Substitutions in a minibinder against a Thorarchaeota NIPSNAP protein

The starting design was an 81-residue minibinder that sat with its beta sheet against a NIPSNAP domain-containing protein from Candidatus Thorarchaeota. All structures and binding effects described here were inferred by computation, not observed.

Target sequence: MTIVMLYHTTVKPDAAEIMDEIRNGFKVLYKKYGINVLGHWKSVEQPNESYYMVQYTSEDDYQQKTQALHDDEQYLRFTSQLNEIRTDFKSTKLTPK

Starting binder sequence: DRVGYERKRFDSFEAAARYARELLRALGARFRVVRQLDYRLEFRVIFPDNSLYLADVVYVVDESGKRSFMFILRFVRQLPQ

Here is the predicted structure of the unmutated complex.
Amino acid sequence: MTIVMLYHTTVKPDAAEIMDEIRNGFKVLYKKYGINVLGHWKSVEQPNESYYMVQYTSEDDYQQKTQALHDDEQYLRFTSQLNEIRTDFKSTKLTPK
Amino acid sequence: DRVGYERKRFDSFEAAARYARELLRALGARFRVVRQLDYRLEFRVIFPDNSLYLADVVYVVDESGKRSFMFILRFVRQLPQ
């Protein structure tokens, strides 16, 4: 069953450009592990808020690729950088109808 | 469990907000506005099965510079019956 993850990240107001740079890094990693990126968006009114949607082919695919990301040194570095500027984070697992 | 990541293109915030209200009503939800900005509208949403969601209309821009209004329906928790 296909899994879609929606990630909603808010960063410090003055860190929107840094967030964009980190986001580009995550995009490269998703490509490396064959994770389908459905889209990246930023709020026009609040440019320090971003939305990612990524797709996995199954729950097992999600778990396997998530573990692979967690073992990746670049992923850990980008996550650490994001944590320094992040003020809020919400994730929602979606199952398309 | 509802999928609310559909990106519909709307000519205006008003059109997007009308779509959101019509959809929530058609799904039988009880809802109220809990956040409103110039181009942001957020609802607290309760469906007949007593599940709680947040619904958002938000104005976004993608990497190519394309702007659109996005409707997001996000599960929060199941309320006690």

On the binder's fourth strand, Tyr59 and Val61 paired backbone to backbone with target Val44 and Lys42. Binder Val58, Val60, Met70 and Ile72 covered the aromatic patch formed by target Trp41 and Tyr51. Around this core, binder Arg40 and Glu63 formed salt bridges with target Glu49 and Lys27, respectively. Each candidate was compared with the baseline, meaning the best design up to that point.

The first candidate combined V3I and V61M, and binding was expected to fall sharply. Binder Val3 had only grazed target Leu94 and Thr95, whereas Val61 had rested against target Lys42 and Val44. The variant could not be placed reliably. A longer methionine may have disturbed the strand pairing, but the two effects were not separated.

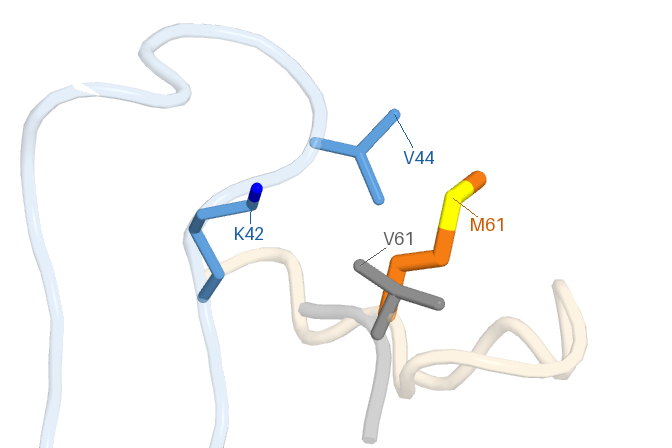
V61M overlaid on the earlier pose, with the old side chain gray, the new one orange, and target Lys42 and Val44 blue. Only one of the repeated predictions is pictured each time, with dashes for its possible hydrogen bonds; the discussion ignores those that don't recur across predictions.

When V61T alone was introduced, predicted binding declined steeply, and no dependable binding mode emerged. Threonine has nearly valine's shape but swaps a methyl for a hydroxyl, which suggests that the spot against target Lys42 and Val44 needs a nonpolar side chain.

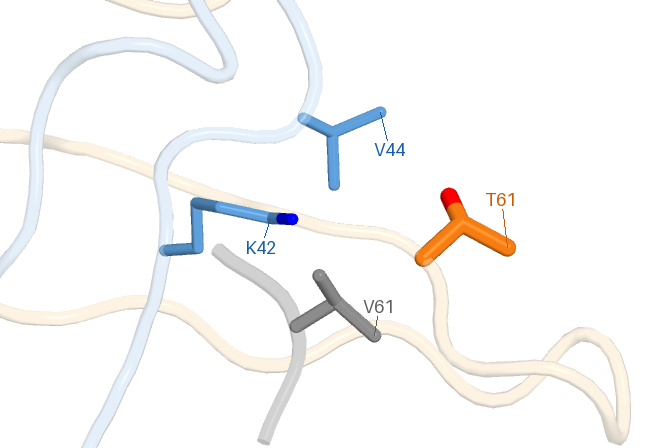
V61T overlaid on the earlier pose, beside target Lys42 and Val44.

The pair D56L and F75N was classed as affinity-enhancing in the predictions. Binder Asp56, on the fourth strand, had made no lasting contact, while leucine lightly touched target His8 and Tyr51. Binder position 75 grazed target Thr92 before and after, and binder Arg35 lost its hydrogen bond to target Gln46. Replacing a charge beside the aromatic patch plausibly helped, though neither substitution was tested alone. Both were carried forward.

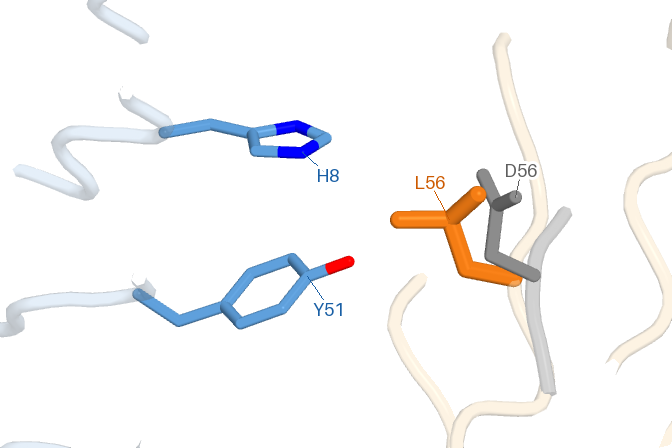
D56L with target His8 and Tyr51.

L56F against this new baseline was computed to be about equivalent. The ring pressed more fully on target His8, but binder Arg74 lost its packing on target Thr92. The changes may have offset each other, and leucine stayed.

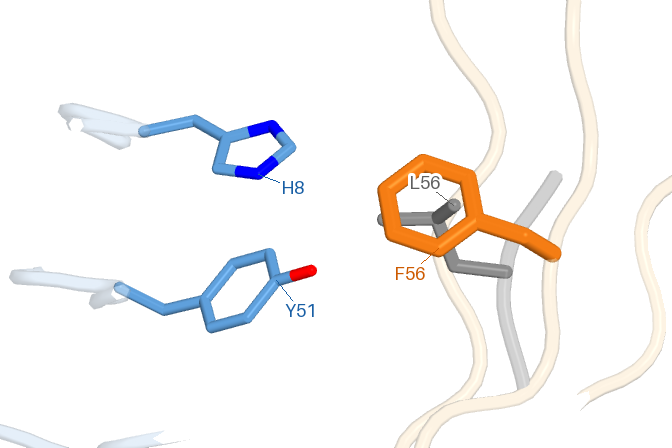
L56F with target His8 and Tyr51.

The binder was next changed by V60Y and N75D, and severe predicted impairment followed, with no credible pose. Binder Val60 had nestled among target Trp41, Lys42 and Tyr51, while binder Asn75 was peripheral. Crowding by tyrosine seems the likelier cause, although the added negative charge could have contributed.

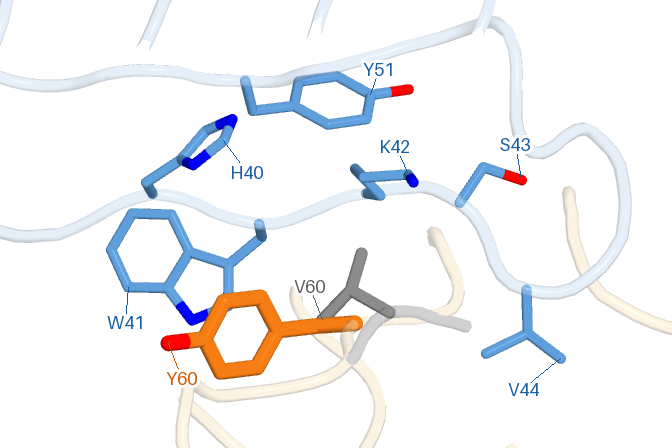
V60Y overlaid on the earlier pose, among target Trp41, Lys42 and Tyr51.

A candidate built with V61W and R67W was modelled as much the weaker binder. Both original residues had leaned on target Val44, from neighboring strands. The complex became uncertain, perhaps because two tryptophans could not fit there while the backbones stayed paired.

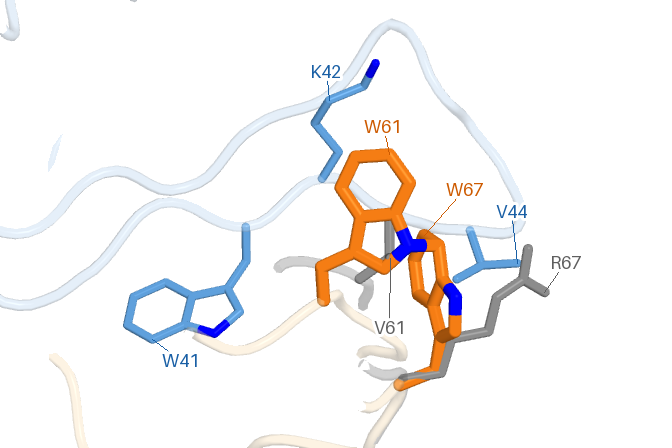
V61W and R67W overlaid on the earlier pose, near target Trp41, Lys42 and Val44.

With Y19L and R77E, binding was expected to stay about level. Binder position 19, in the helix, had no stable target contact in either form. On the fifth strand, binder Arg77 had shared a backbone hydrogen bond with target Ser91, which glutamate did not keep. That bond appeared dispensable, and neither substitution was retained.

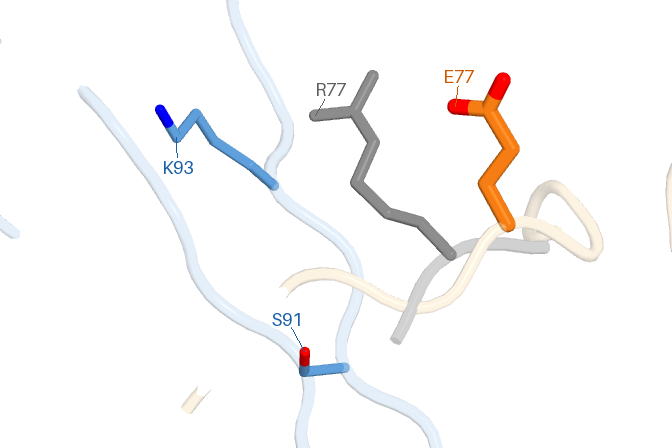
R77E with target Ser91 and Lys93.

When Y5Q and Y59F were introduced, computed binding dropped heavily, leaving no trustworthy pose. Binder Tyr5 had lain against target Val4, Met53 and Leu94, and binder Tyr59 against target Val44. The candidate gave up a ring at one site and a hydroxyl at the other, and either loss could have mattered.

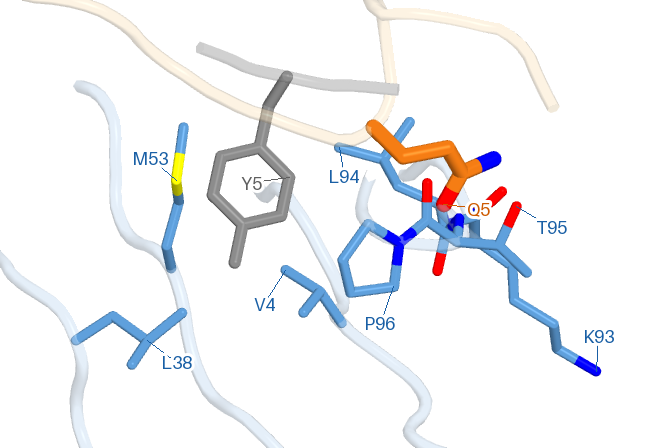
Y5Q overlaid on the earlier pose, near target Val4, Met53 and Leu94.

Y59I alone was classed as affinity-reducing in the predictions. The tyrosine had both packed on target Val44 and bonded to its backbone. Isoleucine generally suits strands, yet this variant had no reliable placement, hinting that strand preference alone was not enough here.

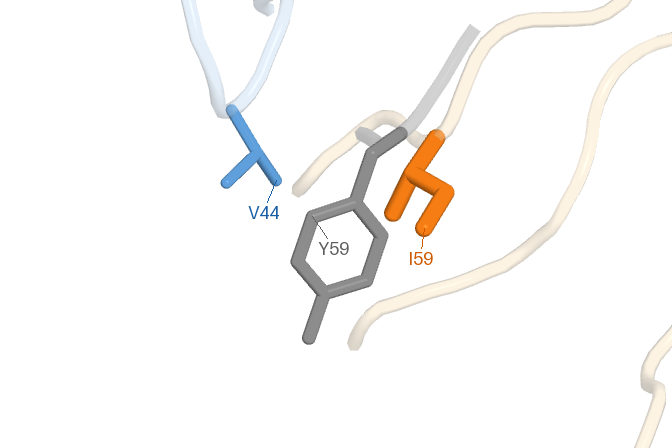
Y59I with target Val44.

Y39R with V60F was predicted to bind far more weakly than the baseline. Binder Tyr39, in a loop, had held target Glu45 through packing and a backbone hydrogen bond. Arginine might have complemented that acid, but no convincing complex formed. As with V60Y, a ring may have overfilled the valine's site, though again a second substitution clouded the reading.

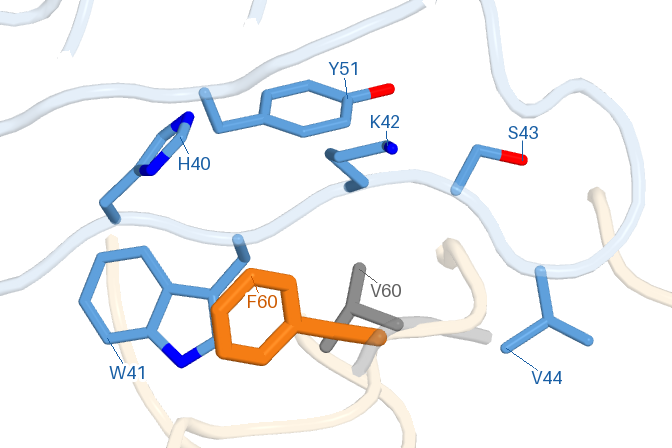
V60F overlaid on the earlier pose, among target Trp41, Lys42 and Tyr51.

Changing the binder by D38N and M70Y brought a large modelled impairment. Binder Asp38 had sat by target Glu45, and binder Met70 on target Trp41 and Tyr51. Flexible methionine may fit those rings better than tyrosine, but without a clear pose or separate tests, the cause stayed open.

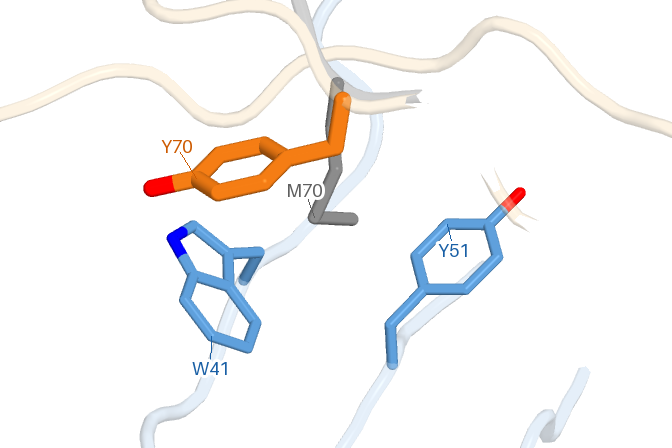
M70Y overlaid on the earlier pose, against target Trp41 and Tyr51.

The candidate built with D62V and L79K was predicted to be by far the weaker binder and could not be positioned with confidence. Binder Asp62 had only brushed target His40 and Trp41. Binder Leu79, near the C terminus, had packed on target Met5 and Ser91, with a backbone hydrogen bond to the latter. Lysine may have suited that contact poorly, or valine may have altered the end of the fourth strand.

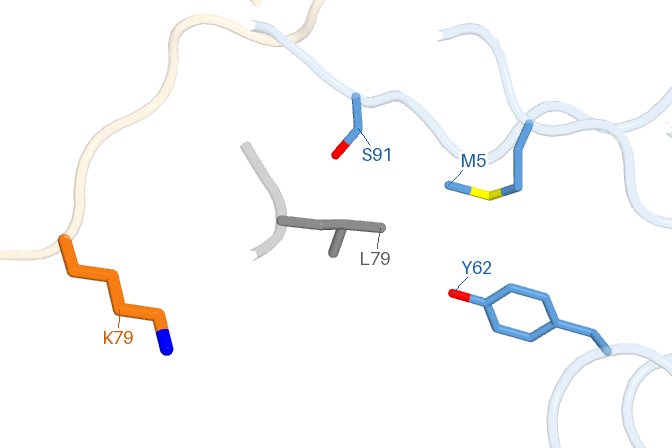
L79K overlaid on the earlier pose, near target Met5, Tyr62 and Ser91.

Once D38K was made, binding was expected to increase. Binder Asp38 had formed a backbone hydrogen bond to target Glu45, but also held a negative charge close to it. Lysine lost the bond and made only glancing contact, so relief of repulsion is a better explanation than any new salt bridge. D38K joined the baseline.

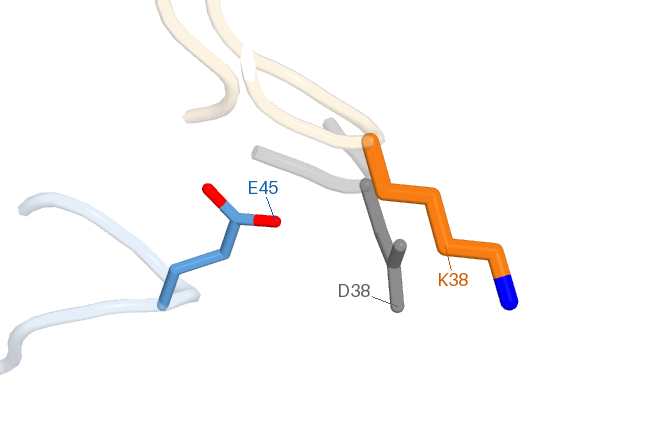
D38K with target Glu45.

When Y5F and R40Y were introduced, predicted binding declined drastically, and the pose was unresolved. Binder Tyr5, against target Met53 and Leu94, lost just its hydroxyl, whereas replacing binder Arg40 on the third strand removed the salt bridge to target Glu49. The latter looks more disruptive, but it was not isolated.

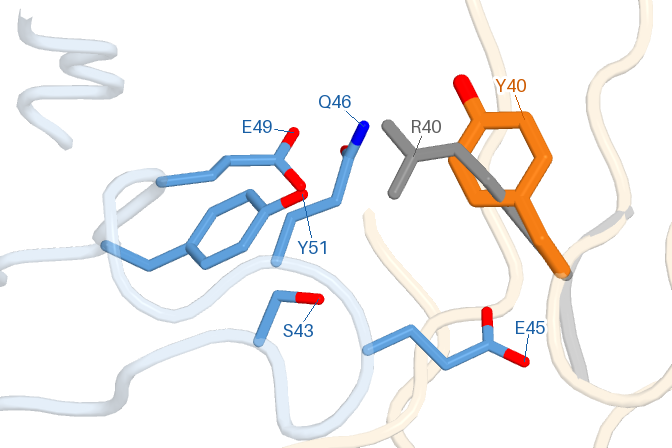
R40Y overlaid on the earlier pose, near target Glu45, Gln46 and Glu49.

L23F with R40A was computed to be affinity-reducing. Binder position 23, in the helix, stayed out of the interface, and alanine merely skimmed target Glu45 instead of bridging to target Glu49. Binder Arg7 gained packing on target Trp41 and binder Lys38 a backbone hydrogen bond to target Glu45, without making up the difference. This again pointed to the salt bridge, though an effect on the helix remained possible.

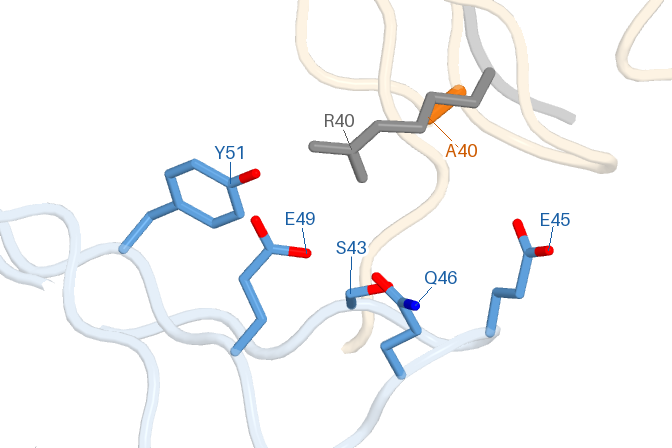
R40A with target Glu45, Gln46 and Glu49.

Y5N with R7V, set against the baseline, was far stronger in predicted binding. Binder Tyr5 had packed on target Met53 and Leu94. Asparagine instead lay on target Thr92 and Leu94, hydrogen-bonded to the backbone of target Lys93 and paired with that of target Thr95. On the first strand, binder Arg7 had touched target Leu38, whereas valine settled onto target Leu6, Met53 and Leu94.

Elsewhere, binder Arg35 regained its bond to target Gln46, binder Leu37 met target Glu45 and Gln46, and binder Val3 left target Leu94. The substitutions may have cooperated, with valine covering the hydrophobic patch while asparagine secured the target's tail. Both were kept.

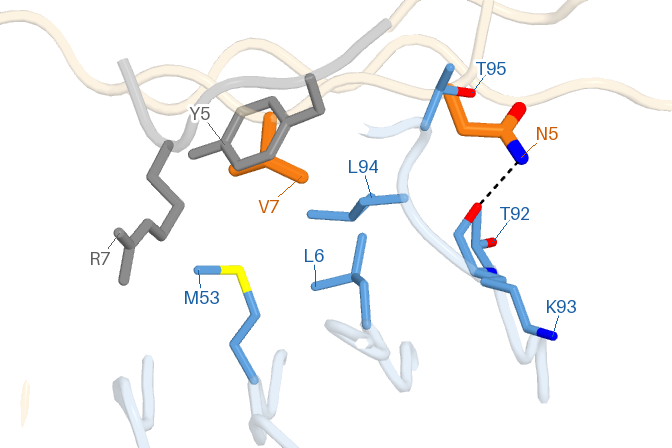
Y5N and R7V, with the old binder overlaid on the new pose, near target Leu6, Met53 and Thr92 through Thr95.

The updated baseline was then changed by Y59I, and predicted binding was impaired. Isoleucine kept the backbone pairing with target Val44 and packed on target Val44 and Glu45. However, binder Asn5 lost its packing on target Leu94 and its hydrogen bonds to target Thr95. The local contacts did not explain the decline, though a shift in how the binder sat might.

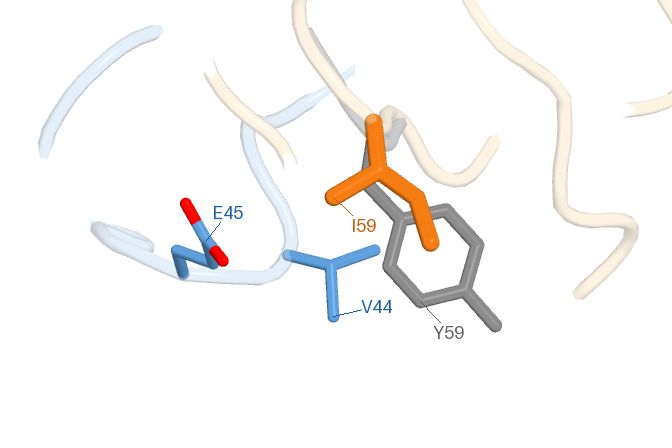
Y59I with target Val44 and Glu45.

The best design overall carried Y5N, R7V, D38K, D56L and F75N. It had a confidently modelled interface and was predicted to bind far better than the start.

Final binder sequence: DRVGNEVKRFDSFEAAARYARELLRALGARFRVVRQLKYRLEFRVIFPDNSLYLALVVYVVDESGKRSFMFILRNVRQLPQ

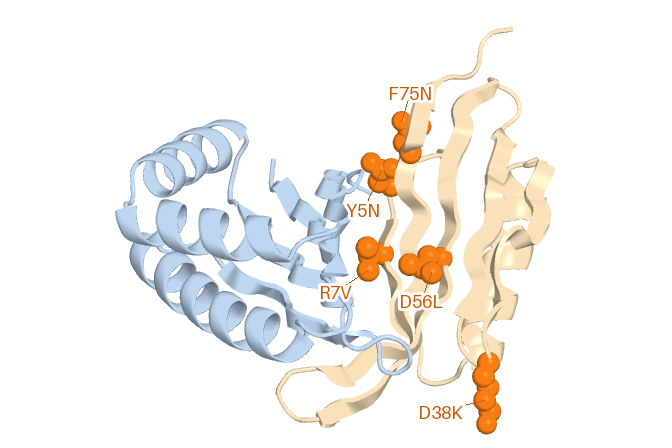
The final complex, with the target pale blue, the binder pale orange, and side chains that differ from the start as orange spheres.

For this target, the predictions favor a binder strand paired with target Lys42 and Val44, carrying tyrosine at position 59 and compact, nonpolar valines at 60 and 61. Binder Leu56, Val58, Met70 and Ile72 complete the cover over target Trp41 and Tyr51. Near the binder's N terminus, they favor asparagine at 5 together with valine at 7, matching the target's exposed tail backbone and adjacent hydrophobic patch. Facing target Glu45 and Glu49, they favor arginine at binder position 40 and lysine over aspartate at 38. The clearest things to avoid are threonine at 61 and isoleucine at 59. Bulkier residues at 60, 61 or 70 and loss of Arg40 also look unfavorable, although that evidence came only from paired substitutions.